Scientist: A phenylalanine sits on a loop of our target, a bacterial YHS domain-containing protein, amid a hydrophobic patch bordered by charged residues. The binder is a nanobody, and both chains are numbered sequentially, not by an antibody scheme.

The target is: MSTPSITSPTLVNIAGASGFALDGFDPVAFFADQQPVNGDPAITATYQGAVYMFATKEHQQTFEADPGKYAPQYGGFCAFGVSVGALFPVDIINTWQVHDGKLTVILNAELRKEFDKDHEQNVAKADNNWPGLVSEHGK

The starting nanobody is: QVQLQESGGGLVQPGGSLRLSCAASGSDFSKLFIGWYRQAPGKQRELVAAISSTSNTHYADSVKGRFTISRDNAKNTVYLQMNSLKPEDTAVYYCTAMFQFSSESYWGQGTQVTVSS

How do they meet?

Colleague: That phenylalanine is target F88, and binder F33 and M98 rest against it. The binder's CDR3 runs along target L87, while CDR2 covers target F80 and V84. All structures and outcomes here are computed, with no measurement behind them.

Scientist: What does Q100D+S103D do in CDR3?

Colleague: It is predicted to be beneficial and becomes the running best. Binder D100 keeps the glutamine's hydrogen bond to the target L87 backbone but gives up packing against A86. Position 103 still only grazes target P89 and L107, and binder R45 loses its salt bridge to target E110. These contacts don't explain the gain, and neither swap can be credited alone.

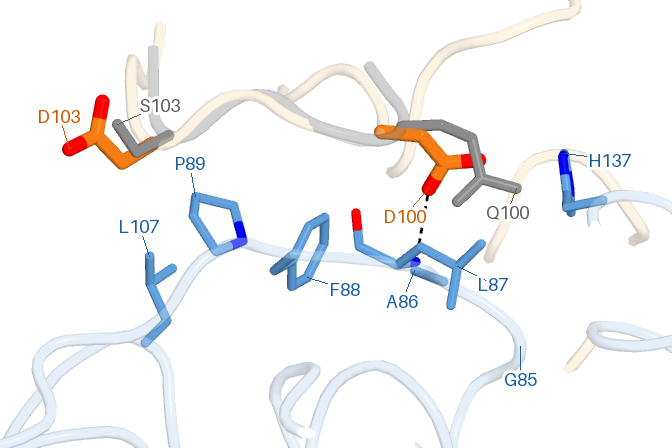
Q100D+S103D near target A86, L87, P89 and L107, with old side chains gray, new ones orange and target residues blue. These views use one predicted model apiece and draw its polar contacts as dashes; only those that persist from model to model count as bonds in the text.

Scientist: With those carried forward, what about S102F?

Colleague: That design is a far poorer predicted binder. The CDR3 serine lightly touches target F88 and P89, while phenylalanine only brushes P89. The ring finds no real packing, and its bulk may disturb the loop.

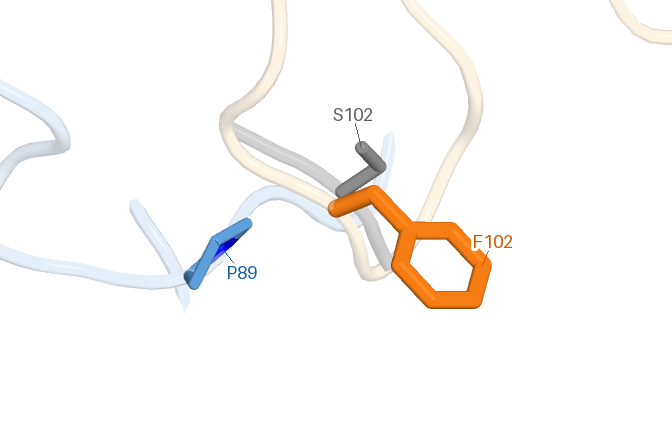
S102F beside target P89.

Scientist: And F33L+F101V?

Colleague: The pair is computed to be strongly unfavorable. In the running best, F33 in CDR1 lies against target V84 and F88. Binder F101 nestles among target F77, L87 and H137, with a backbone-to-backbone hydrogen bond to L87. The variant has no reliable placement. Smaller side chains probably cover this hydrophobic surface less well, though either swap could be responsible.

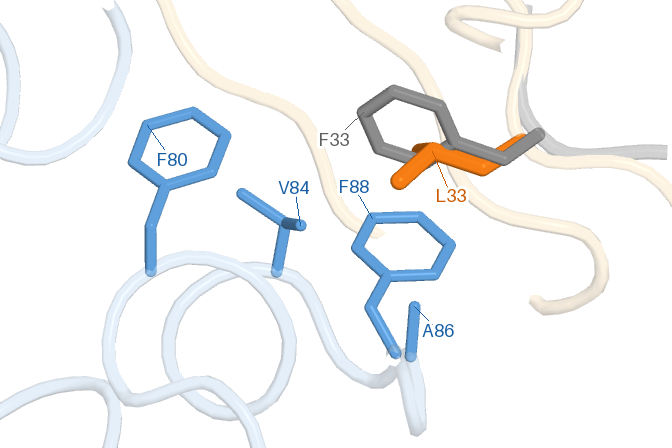
F33L, laid onto the earlier design's pose, with target F80, V84, A86 and F88.

Scientist: How does S52L+F101W fare?

Colleague: It is expected to be a much weaker binder. S52 in CDR2 hydrogen-bonds to the target V84 backbone, which a leucine side chain cannot do, and tryptophan enlarges the ring facing target F77 and L87. Crowding is plausible at either spot, but the binding mode is too uncertain to tell.

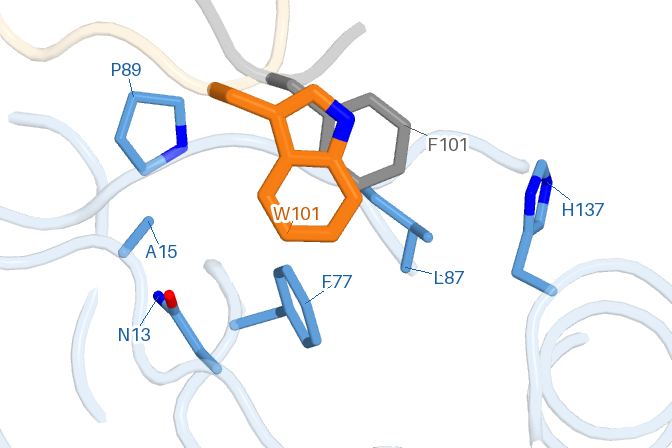
F101W with target F77, L87, P89 and H137.

Scientist: What happens with N56S in CDR2?

Colleague: The swap is predicted to be deleterious. Asparagine sits against target V84, whereas serine only skims S83, V84, G85 and N129. The shorter side chain seems to lack the reach to pack there.

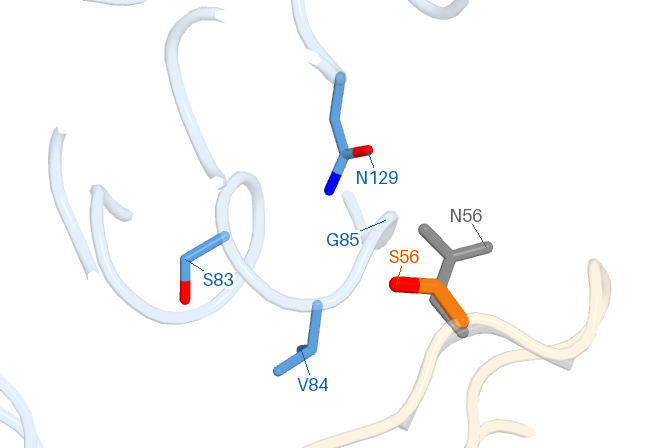
N56S with target S83, V84, G85 and N129.

Scientist: And F33R?

Colleague: It is computed to be highly unfavorable. The ring that covers target V84 and F88 is gone, and no dependable arrangement of the complex emerges. Burying a charge against nonpolar side chains is costly, which may be the reason.

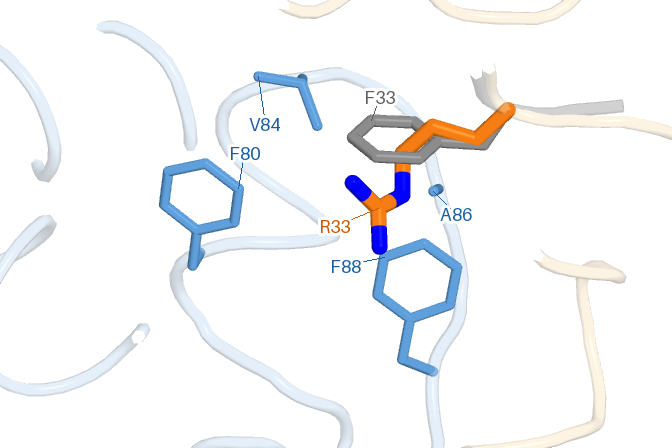
F33R, laid onto the earlier design's pose, with target F80, V84 and F88.

Scientist: What about T57V+H58V in CDR2?

Colleague: This is a much poorer predicted binder. Before the swaps, binder T57 hydrogen-bonds through its backbone to target K125, while binder H58 leans on target F80, V84 and E114 and hydrogen-bonds to E114. Afterwards the pose is uncertain. Valine could keep a backbone bond but cannot replace histidine's polar ring, so I suspect position 58, although it isn't isolated.

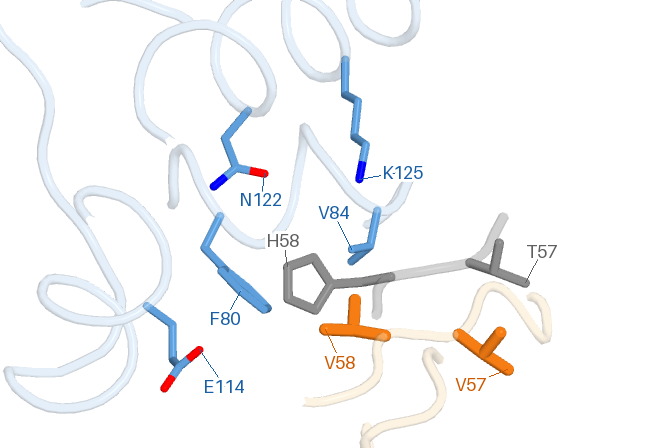
T57V+H58V with target F80, V84, E114 and K125.

Scientist: How about F101W+S102V?

Colleague: That combination is predicted to be strongly deleterious. Binder F101's fit against target F77, L87 and H137, and S102's light touch on the target loop, give way to a complex too uncertain to read. Both designs containing W101 fare badly, hinting at limited room, but each carries another swap.

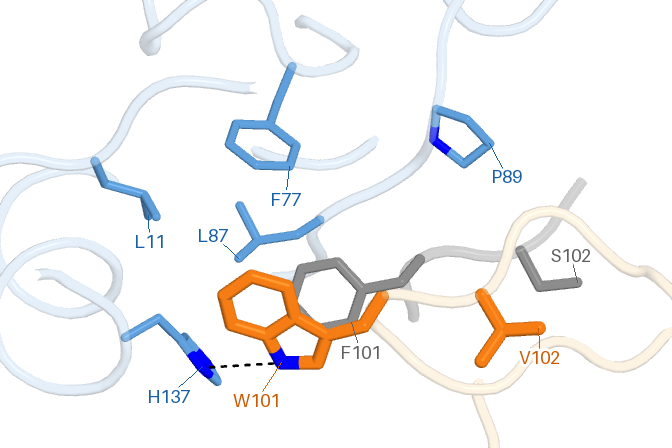
F101W+S102V with target F77, L87, P89 and H137.

Scientist: And N56D+T57L?

Colleague: It is predicted to be neutral, so the running best stands. Aspartate, about the size of asparagine, still rests on target V84. Leucine keeps the bond to target K125, as suits a contact made through the binder's backbone. The salt bridge from binder R45 to target E110 returns without a net gain.

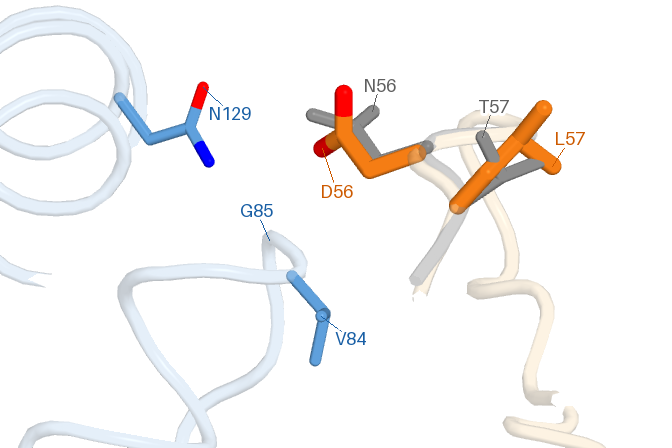
N56D+T57L with target V84, G85 and N129.

Scientist: What does S52Y do?

Colleague: The design is expected to be a far weaker binder. Tyrosine trades serine's hydrogen bond to the target V84 backbone for packing against G85. As with leucine here, the bulk may keep CDR2 from settling close.

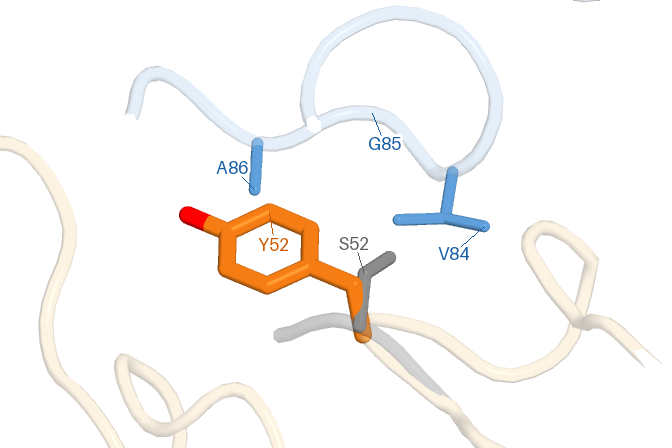
S52Y with target V84, G85 and A86.

Scientist: And S52G?

Colleague: This swap is computed to be favorable, and joins Q100D+S103D in the running best. Glycine also loses the hydrogen bond and only just reaches target V84. Taken with leucine and tyrosine, that suggests smallness or backbone freedom matters more here than the bond.

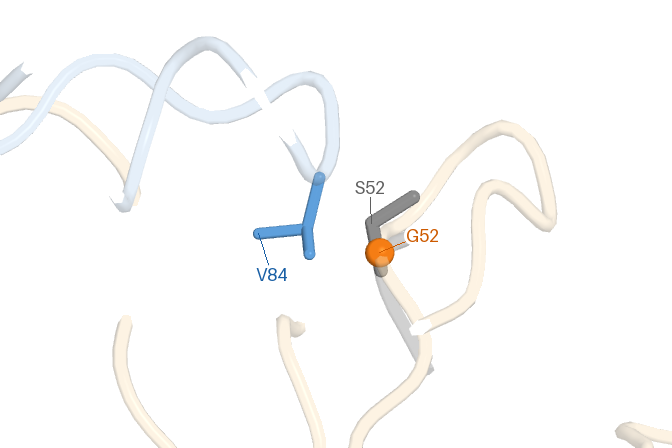
S52G beside target V84.

Scientist: On that background, what about D103I?

Colleague: It gives a poorer predicted binder. Both aspartate and isoleucine lie against target P89, so the contacts don't account for the difference. A branched hydrophobic residue may suit this part of CDR3 less well.

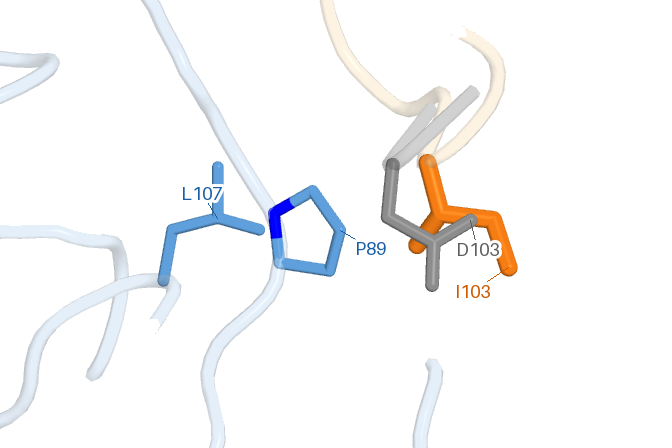
D103I with target P89 and L107.

Scientist: How does I34M in CDR1 fare?

Colleague: It is predicted to be neutral and isn't kept. Neither side chain makes lasting contact with the target. A close approach of like charges, binder D61 and target D118, disappears without evident benefit.

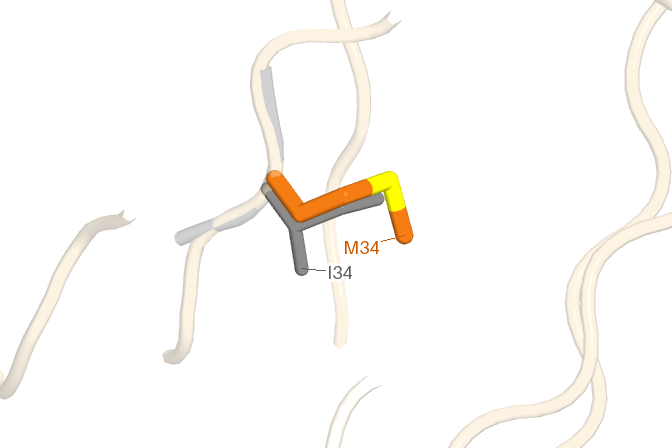
I34M, with no target residue close enough to draw.

Scientist: And F99Y in CDR3?

Colleague: Predicted binding is essentially unchanged, so F99 stays. Either ring only grazes target F88, and the added hydroxyl gains no target partner.

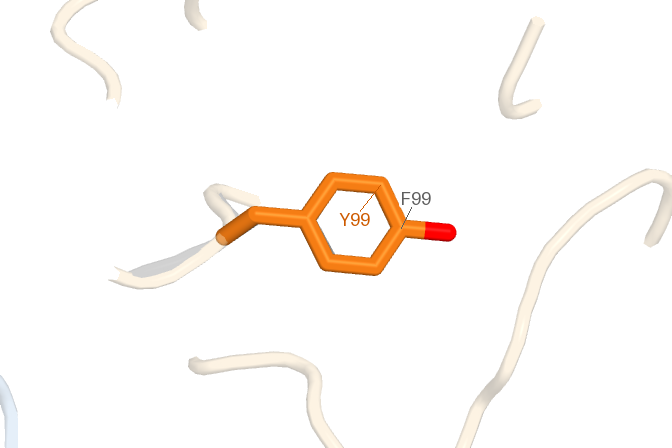
F99Y, with no target residue near enough to show.

Scientist: What about T54S+F99Y?

Colleague: It is computed to make little difference, and neither swap is kept. Position 54 in CDR2 has no steady hold on the target as threonine or serine, and binder Y99 again just brushes target F88.

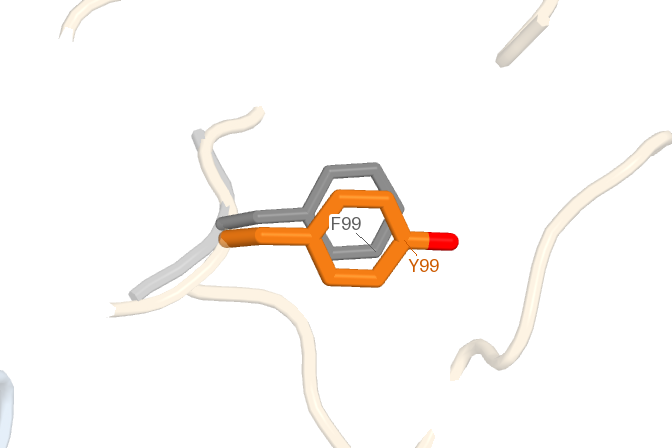
F99Y in the T54S+F99Y design, with no target residue within drawing range.

Scientist: Which design is best overall?

Colleague: S52G+Q100D+S103D, a far better predicted binder than the start, with a confidently modelled interface.

Its sequence is: QVQLQESGGGLVQPGGSLRLSCAASGSDFSKLFIGWYRQAPGKQRELVAAIGSTSNTHYADSVKGRFTISRDNAKNTVYLQMNSLKPEDTAVYYCTAMFDFSDESYWGQGTQVTVSS

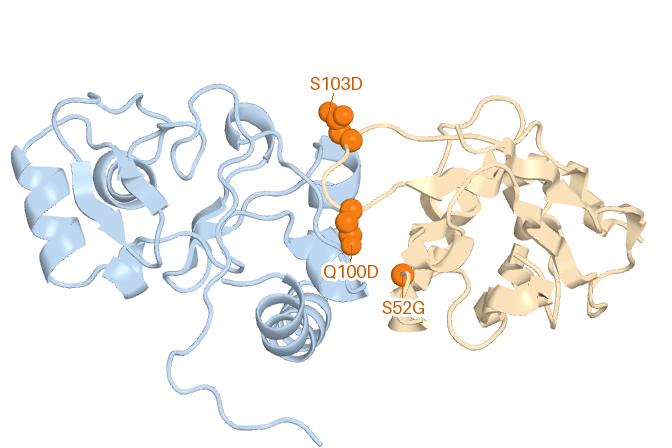
The final complex, target pale blue and binder pale orange, with the side chains changed by S52G+Q100D+S103D as orange spheres.

Scientist: So what does this target want from a binder?

Colleague: The predictions favor covering its hydrophobic patch: binder F33 on target F80, V84 and F88, and binder F101 on target F77, L87 and H137. Binder L47 and M98, never varied, add packing. Polar contacts surround that core. Binder D100 and F101 hydrogen-bond to the target L87 backbone, binder H58 to target E114, and the backbone of binder 57 to target K125, while binder K64 forms a salt bridge with target D118.

They also favor glycine at binder position 52, an asparagine-sized side chain at 56, and the aspartate pair at 100 and 103. They disfavor bulk at 52 or 102, arginine at 33, serine at 56 and isoleucine at 103. Every design replacing binder F33, F101 or H58 is predicted to bind much more weakly, so those rings are best retained, though the evidence for the last two comes only from paired swaps.